Side-chain replacements in a minibinder against tRNA-guanine(15) transglycosylase

The target is an archaeal tRNA-guanine(15) transglycosylase, possibly just one domain of it.

Target sequence: MKIKSRNVLRKTDEKALINDIVEAFGDASAFINKKLEHVATDEWEFIFVEGESMLFKVEGKVFPTVKGALRLNPARRRVVVDPGAVKFLINGADVMGPGVVEADPSIKEGDLVIVVEKAHGKALAIGRALVAGNEMPGKKGKAVKSIHYVGDELWNLEQK

Starting binder sequence: MKKQLTIERGGNQFLVVLGDEKEATPASGLMDFLDMLFEENKNIAISSKMQKVFPKILSKEDFKILKSLMKKHGENIIYDN

A model of the two together, with the target as the first chain:
């Protein structure tokens, strides 16, 4: 993954971003009074916060990366998985419904979600919900399509 | 085009790989997932090496179910070396 552009956000764009984060997650304190940069690569667009890849765009929507989710610790859009799945998720596996312990019931099919492990509540992956959150635990078939996970190219990009 | 199927066990979880797709599931979801996977895909390749692994990683009951699914969906499965 190669960076094609990197620019500090204009103040108007910064304000719009912060408002979007507050509306989506209720708290943008991690982004206040920080150096915010728009970074475009050949695969993804990001918002870097103090040089770290905290947000990315997926189909025109801004959403936390795994690092962003770890800092924001959002209460919404969570899909909780059994700790035994960790080693496969950090290798890019999708989540099947039988592997879901619980999920935010407000999740709709097609929503971006944060996959967290049950033991410590830490974000492991960002994915797309294939079923609604209230149907997800134990439902036969695929539940979450993996998009981005701990240890992938996106995770490693923030090393500058 | 052929897509290789592999199944790996890690503790209480299984990793199912078909081509570039990777899915993690506990044992309770594995056979239903494989039934769906075999129905929805064509040219699923299962190597002789992988076939020897199945009885080592699956319960006796699940292995019997898997063999039944492979027969049920035989037109979609290719057995290769």
């Amino acid at each position: 993954m190669k960076i094609k552009s990197r620019n500090v956000l204009r103040k108007t764009d910064e304000k719009a971003l912060i408002n979007d984060i507050v509306e989506a997650f209720g708290d943008a304190s991690a982004f206040i009074n920080k150096k915010l940069e728009h970074v475009a690569t050949d695969e993804w667009e990001f918002i870097f916060v103090e040089g770290e890849s905290m947000l990315f765009k997926v189909e025109g929507k801004v959403f936390p990366t795994v690092k962003g989710a770890l800092r924001l610790n959002p209460a919404r859009r969570r899909v909780v998985v059994d700790p035994g799945a960790v080693k496969f998720l950090i290798n890019g596996a999708d989540v099947m419904g039988p592997g879901v312990v619980e999920a935010d019931p407000s999740i709709k099919e097609g929503d971006l979600v944060i996959v967290v492990e049950k033991a410590h509540g830490k974000a492991l992956a960002i994915g797309r919900a294939l079923v609604a959150g209230n149907e997800m635990p134990g439902k036969k078939g695929k539940a979450v399509k993996s998009i981005h996970y701990v240890g992938d190219e996106l995770w490693n990009l923030e090393q500058k | 085009m052929k897509k290789q199927l592999t199944i790996e066990r890690g503790g209480n979880q299984f990793l199912v790989v078909l081509g570039d797709e990777k899915e993690a599931t506990p044992a309770s979801g594995l056979m239903d997932f494989l039934d769906m996977l075999f129905e929805e895909n064509k040219n699923i390749a299962i190597s002789s090496k992988m076939q020897k692994v199945f009885p080592k990683i699956l319960s006796k009951e699940d292995f019997k179910i898997l063999k039944s699914l492979m027969k049920k969906h035989g037109e979609n499965i290719i057995y290769d070396n």

Every structure and every change in binding described here is a computed prediction, not a measurement.

Step 1. The binder takes methionine in place of Ala24, on its third strand. The alanine rests against the target's Phe88, and its backbone hydrogen-bonds to the backbone of target Asp94 and Met96. Predicted binding is far weaker, so the starting design stays. The model finds no convincing placement for the variant. Backbone pairing holds this position close to the target, and a side chain as long as methionine probably has too little room.

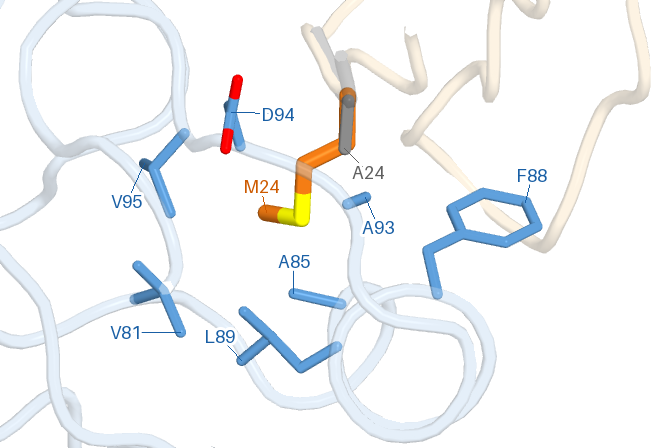
Methionine in place of Ala24 near target Ala85, Phe88, Leu89 and Ala93, with the old side chain gray, the new one orange and the target's residues blue. Here and below, any dashes link polar atoms that lie close in one sampled model; the text goes by what most predictions agree on, which may be fewer bonds.

Step 2. Three replacements come together: isoleucine in place of Ala24 and, on the binder's first helix, glutamate in place of Asp32 and arginine in place of Phe33. Ala24 touches target Phe88, Asp32 forms a salt bridge with target Lys140, and Phe33 lies against target Met96. The variant comes out far behind in the prediction and is dropped. It has no reliable bound structure. Isoleucine may be too bulky, or arginine may spoil a nonpolar contact, but the effects cannot be separated.

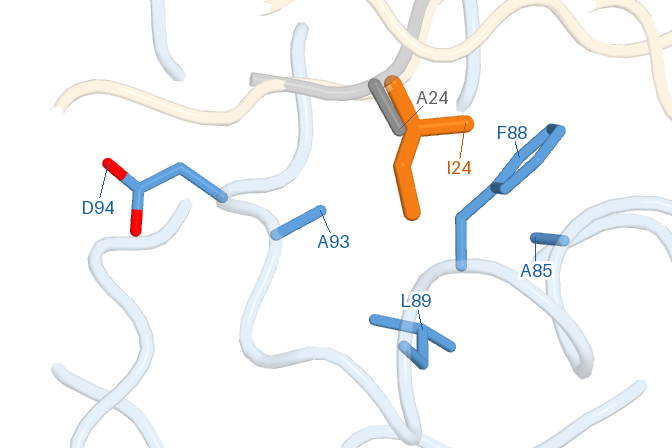
Isoleucine in place of Ala24, with target Ala85, Phe88, Leu89 and Ala93.

Step 3. This step puts leucine in place of Glu8 on the binder's first strand, threonine in place of Asn12 in a loop, and lysine in place of Glu21 on the third strand. Glu8 grazes target Phe88, Asn12 hydrogen-bonds to target Asp82, and Glu21 forms a salt bridge with target Lys145 while sitting near the like-charged Asp94. Predicted affinity decreases sharply, and none of the three is kept. The model cannot place this binder with confidence. A lysine facing Lys145 is one plausible cause, though it is not tested alone.

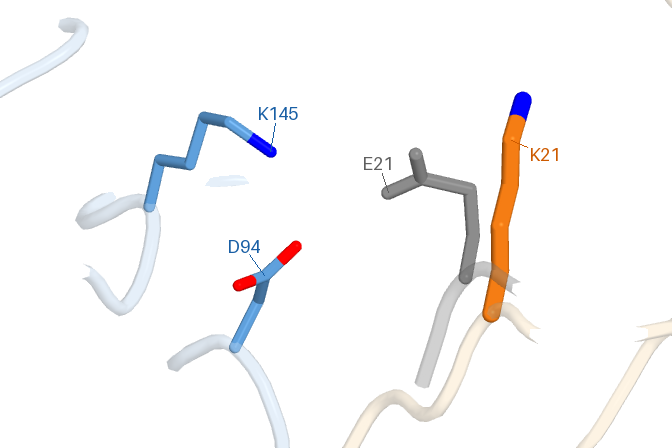
Lysine in place of Glu21, with target Asp94 and Lys145.

Step 4. Valine goes in place of Thr25, a third-strand residue that leans on the target's Met96. By the model, this variant is far less likely to bind, and threonine stays. There is no trustworthy complex to inspect, so the contacts leave the result unexplained. Since the two side chains are nearly the same shape, the threonine hydroxyl may matter.

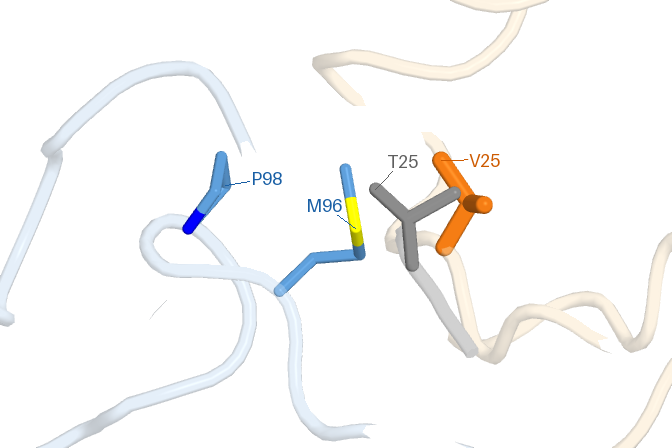
Valine in place of Thr25, with target Met96 and Pro98.

Step 5. The binder gets histidine in place of Glu8, which only brushes the target's Phe88. Predicted binding is about the same, and the starting design remains the best design so far. Histidine brushes the ring just as lightly, which suggests that neither side chain contributes much in this setting.

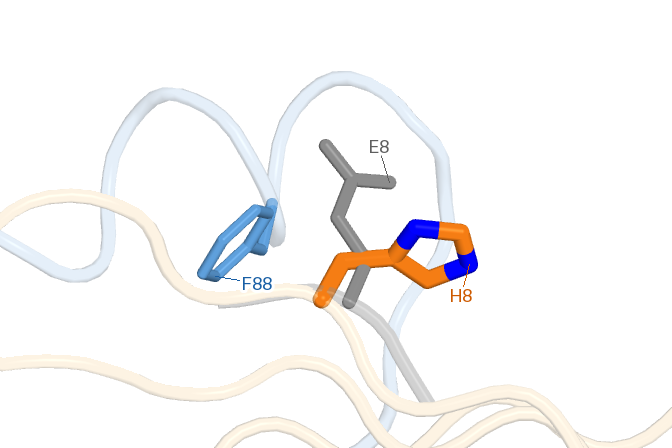
Histidine in place of Glu8, with target Phe88.

Step 6. Glutamine goes in place of Glu23 on the third strand. The glutamate touches the target's Asp94, Met96 and Lys142, forming a salt bridge with the lysine but bringing its negative charge close to the aspartate. Predicted affinity increases, and this becomes the best design so far. Gln23 still lies against Met96 and Lys142. Relief from the repulsion with Asp94 seems to be worth more than the lost salt bridge.

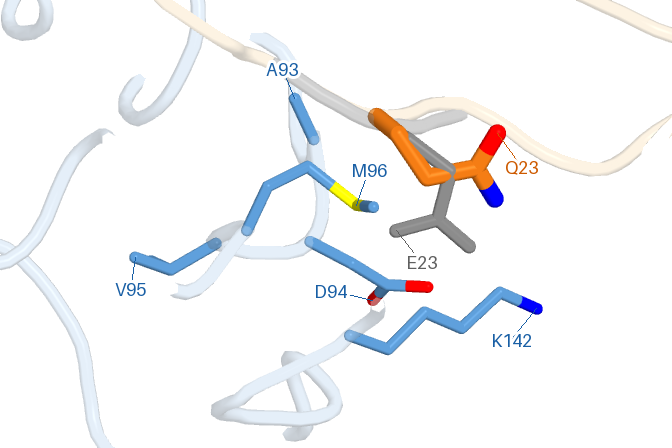
Glutamine in place of Glu23, with target Asp94, Met96 and Lys142.

Step 7. The design carrying Gln23 takes valine in place of Ala24, whose methyl group meets the target's Phe88. It comes out ahead in the prediction, and Val24 is carried forward. Valine preserves the backbone pairing with target Asp94 and Met96 and reaches Ala85, Leu89 and Ala93 as well as Phe88. The binder's Glu8 also settles against Phe88. A short, branched side chain that favors strands probably fills this nonpolar hollow without the crowding expected from methionine.

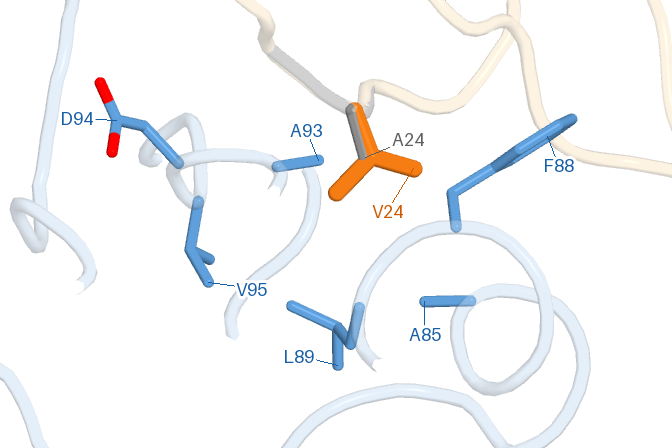
Valine in place of Ala24, with target Ala85, Phe88, Leu89 and Ala93.

Step 8. The replacements are valine in place of Glu8, leucine in place of Gln13 on the second strand, and tryptophan in place of Thr25. Glu8 now forms a salt bridge with target Lys87 besides touching Phe88, Gln13 covers target Gly84, Ala85 and Phe88, and Thr25 meets target Met96. Predicted binding is much weaker, and the set is discarded. No dependable binding mode emerges. Tryptophan is a suspect, since even valine fares poorly at that position, but the other two changes may contribute.

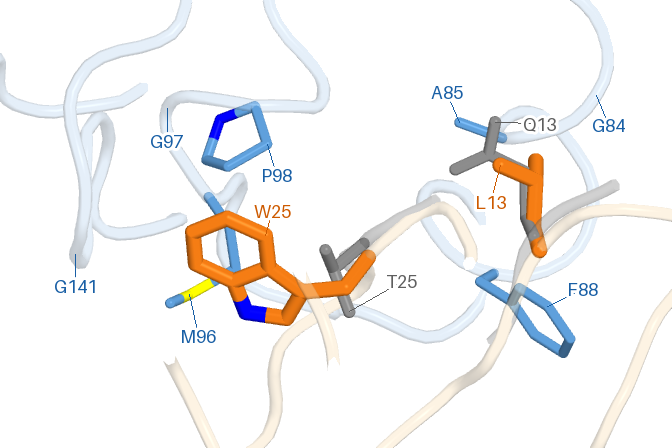
Leucine in place of Gln13 and tryptophan in place of Thr25, overlaid on the earlier design's pose, with target Gly84, Ala85, Phe88, Met96 and Pro98.

Step 9. Tyrosine goes in place of Asp32, the helix residue that lies against the target's Lys140. The variant falls far behind in the prediction, so aspartate stays. The model gives no clear docked arrangement. Exchanging a small acid for a large neutral ring presumably removes a favorable charge near the lysine and may also crowd it.

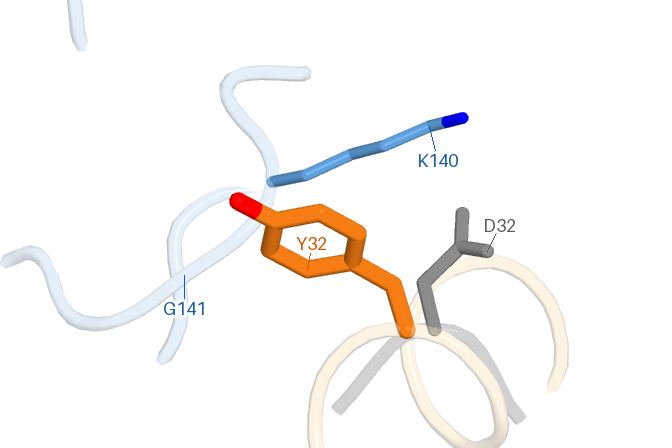
Tyrosine in place of Asp32, with target Lys140 and Gly141.

Step 10. On the second strand, the binder takes isoleucine in place of Leu15, which presses against the target's Phe88. Predicted affinity decreases greatly, and leucine is retained. Ile15 still touches Phe88, but the binder's Glu8 loses both its contact with that ring and its salt bridge to target Lys87. Moving the side chain's branch closer to the backbone may disturb how its neighbors fit around the ring.

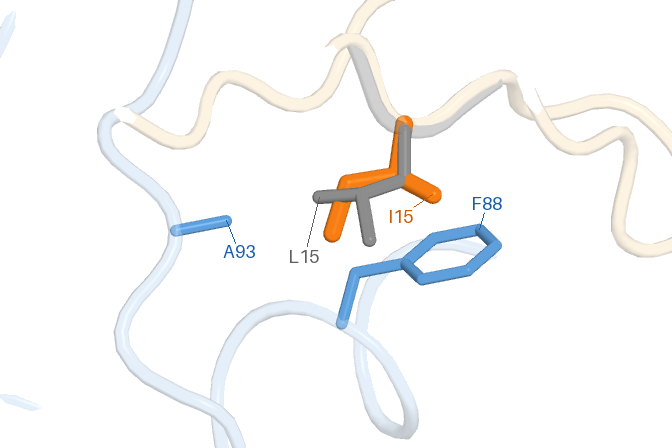
Isoleucine in place of Leu15, with target Phe88 and Ala93.

Step 11. Asparagine goes in place of Gly10, a first-strand residue in faint contact with the target's Gly84, Lys87 and Phe88. The prediction is essentially level, and the best design so far is unchanged. Asn10 hydrogen-bonds to the backbone of Gly84 and rests on Lys87 and Phe88, while the binder's Asn12 loses its hydrogen bond to target Asp82. The gain and the loss may roughly cancel.

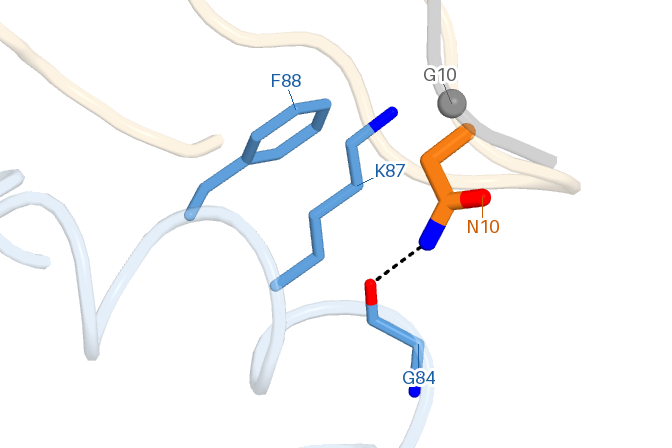
Asparagine in place of Gly10, with target Gly84, Lys87 and Phe88.

Step 12. This step combines glutamate in place of Arg9, leucine in place of Lys22 and glutamate in place of Asp32. Arg9, on the first strand, skims target Phe88, and Asp32 meets target Lys140. Lys22, on the third strand, hydrogen-bonds to the backbone of target Asn91, touches Ala93 and pairs backbone to backbone with Asp94. By the model, the result is much less likely to bind, and it is set aside. Its position on the target is uncertain. Leucine has no side-chain donor to offer Asn91, which could matter, but no single replacement can be blamed.

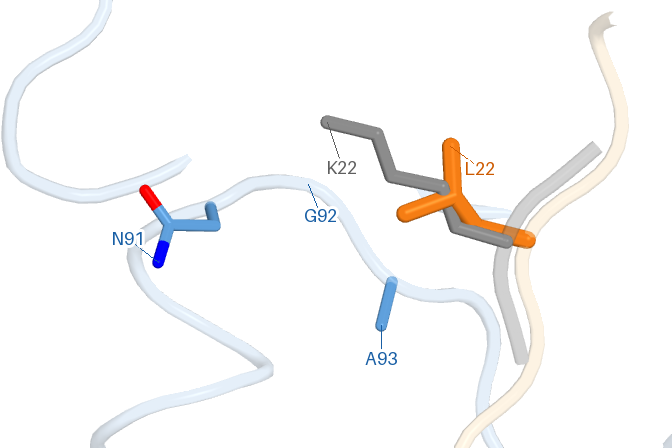
Leucine in place of Lys22, overlaid on the earlier design's pose, with target Asn91, Gly92 and Ala93.

Step 13. The binder takes tyrosine in place of Lys22 and, on its first helix, tryptophan in place of Ser28 and histidine in place of Phe33. Lys22 engages target Asn91, Ala93 and Asp94, Ser28 just reaches target Pro98, and Phe33 rests on target Met96. Binding is far weaker in the prediction, and all three are dropped. The model settles on no firm complex. Added bulk, loss of the lysine's hydrogen bond and a more polar partner for Met96 are all possible causes.

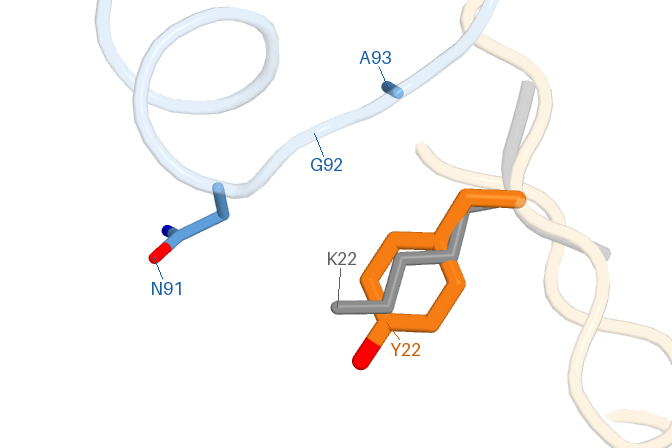
Tyrosine in place of Lys22, overlaid on the earlier design's pose, with target Asn91, Gly92 and Ala93.

Step 14. Asparagine in place of Gly10 returns, now with aspartate in place of Asn12 and glutamate in place of Met36 on the first helix. Gly10 lightly touches target Gly84, Lys87 and Phe88, Asn12 hydrogen-bonds to target Asp82, and Met36 grazes target Gly141. Predicted binding is stronger, and all three enter the best design so far. Asn10 again bonds to the Gly84 backbone and rests on Lys87 and Phe88, Asp12 has no lasting target contact, and Glu36 brushes target Lys140 and Gly141. Asn10 alone makes little difference, so the gain seems to need at least one of its companions. Attraction between Glu36 and Lys140 is a possibility, although no salt bridge appears.

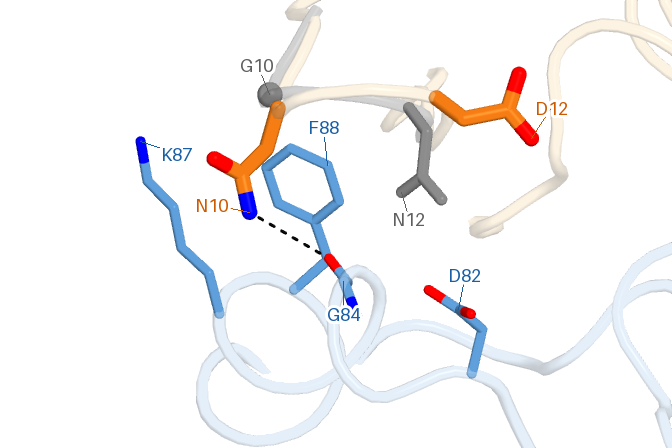
Asparagine in place of Gly10 and aspartate in place of Asn12, with target Asp82, Gly84, Lys87 and Phe88.

Step 15. Leucine goes in place of Glu36, which sits at the fringe of the target's Lys140 and Gly141. Predicted affinity decreases steeply, so glutamate stays. Leu36 makes no consistent contact with the target. Losing so faint a touch hardly explains the size of the drop, and a longer-range attraction to the lysine may be what is missing.

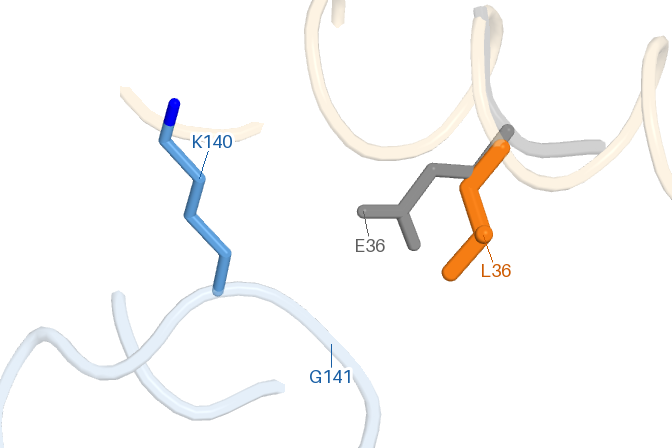
Leucine in place of Glu36, with target Lys140 and Gly141.

Step 16. The binder gets aspartate in place of Glu21, which forms a salt bridge with target Lys145 and lies close to target Asp94. Predicted affinity is about unchanged, and the replacement is not kept. The shorter Asp21 has no stable contact with the target. It probably gives up an attraction and a repulsion of similar worth.

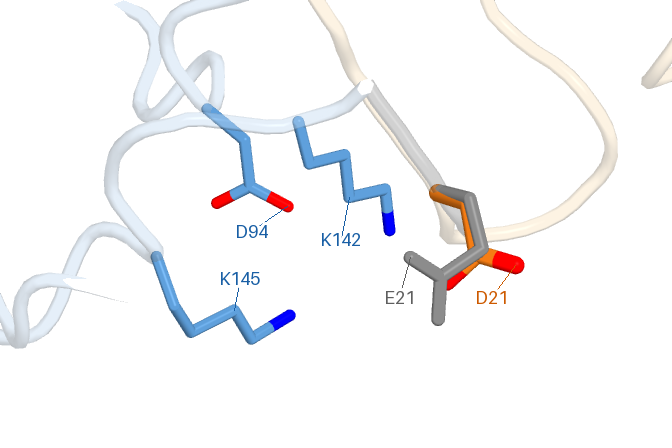
Aspartate in place of Glu21, with target Asp94, Lys142 and Lys145.

Step 17. The replacements are valine in place of Leu15, lysine in place of Gln23 and glutamine in place of Glu36. Leu15 touches target Phe88, Gln23 lies on target Met96 and Lys142, and Glu36 skims target Lys140 and Gly141. The variant comes out far behind in the prediction and is dropped. It cannot be placed reliably on the target. Lys23 may repel Lys142, and the other two changes fall at positions already seen to be sensitive, so any of them could contribute.

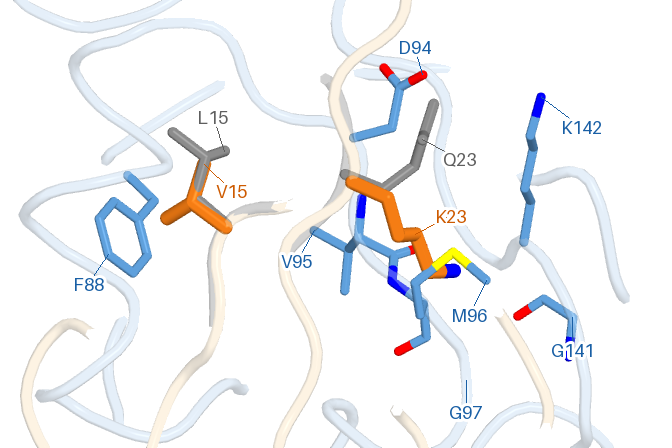
Lysine in place of Gln23 and valine in place of Leu15, overlaid on the earlier design's pose, with target Phe88, Asp94, Met96 and Lys142.

The best design overall is the one from step 14, which differs from the start by Asn10, Asp12, Gln23, Val24 and Glu36. Its predicted binding is far stronger than that of the starting design, and its interface is modelled with confidence.

Final binder sequence: MKKQLTIERNGDQFLVVLGDEKQVTPASGLMDFLDELFEENKNIAISSKMQKVFPKILSKEDFKILKSLMKKHGENIIYDN

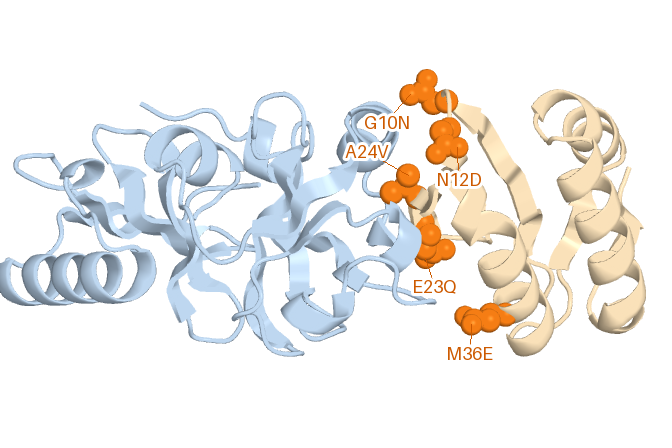
The whole final complex, with the target pale blue, the binder pale orange and the side chains that differ from the start as orange spheres.

The predictions favor a binder whose third strand pairs, through the backbone of residues 22 and 24, with the target's Asp94 and Met96. Binder position 24 does best with valine, a compact nonpolar fit against target Ala85, Phe88 and Ala93. Position 23, between the target's acidic Asp94 and basic Lys142, prefers neutral glutamine to glutamate. On either side, the favored design keeps Lys22 bonded to target Asn91, Thr25 against target Met96, and Pro26 against target Pro98 and Gly99.

Around the target's Phe88, the binder gathers Glu8, Asn10, Gln13 and Leu15, and the exact shape of the leucine appears to count. Its helix offers Phe33 to target Met96 and the acidic Asp32 and Glu36 to the neighborhood of target Lys140. The salt bridge from binder Glu21 looks dispensable. The single replacements argue against methionine at 24, valine at 25, isoleucine at 15, tyrosine at 32 and leucine at 36. Positive charges facing the target's lysines, and the loss of binder Lys22, also look worth avoiding, though those predictions come only from combined replacements.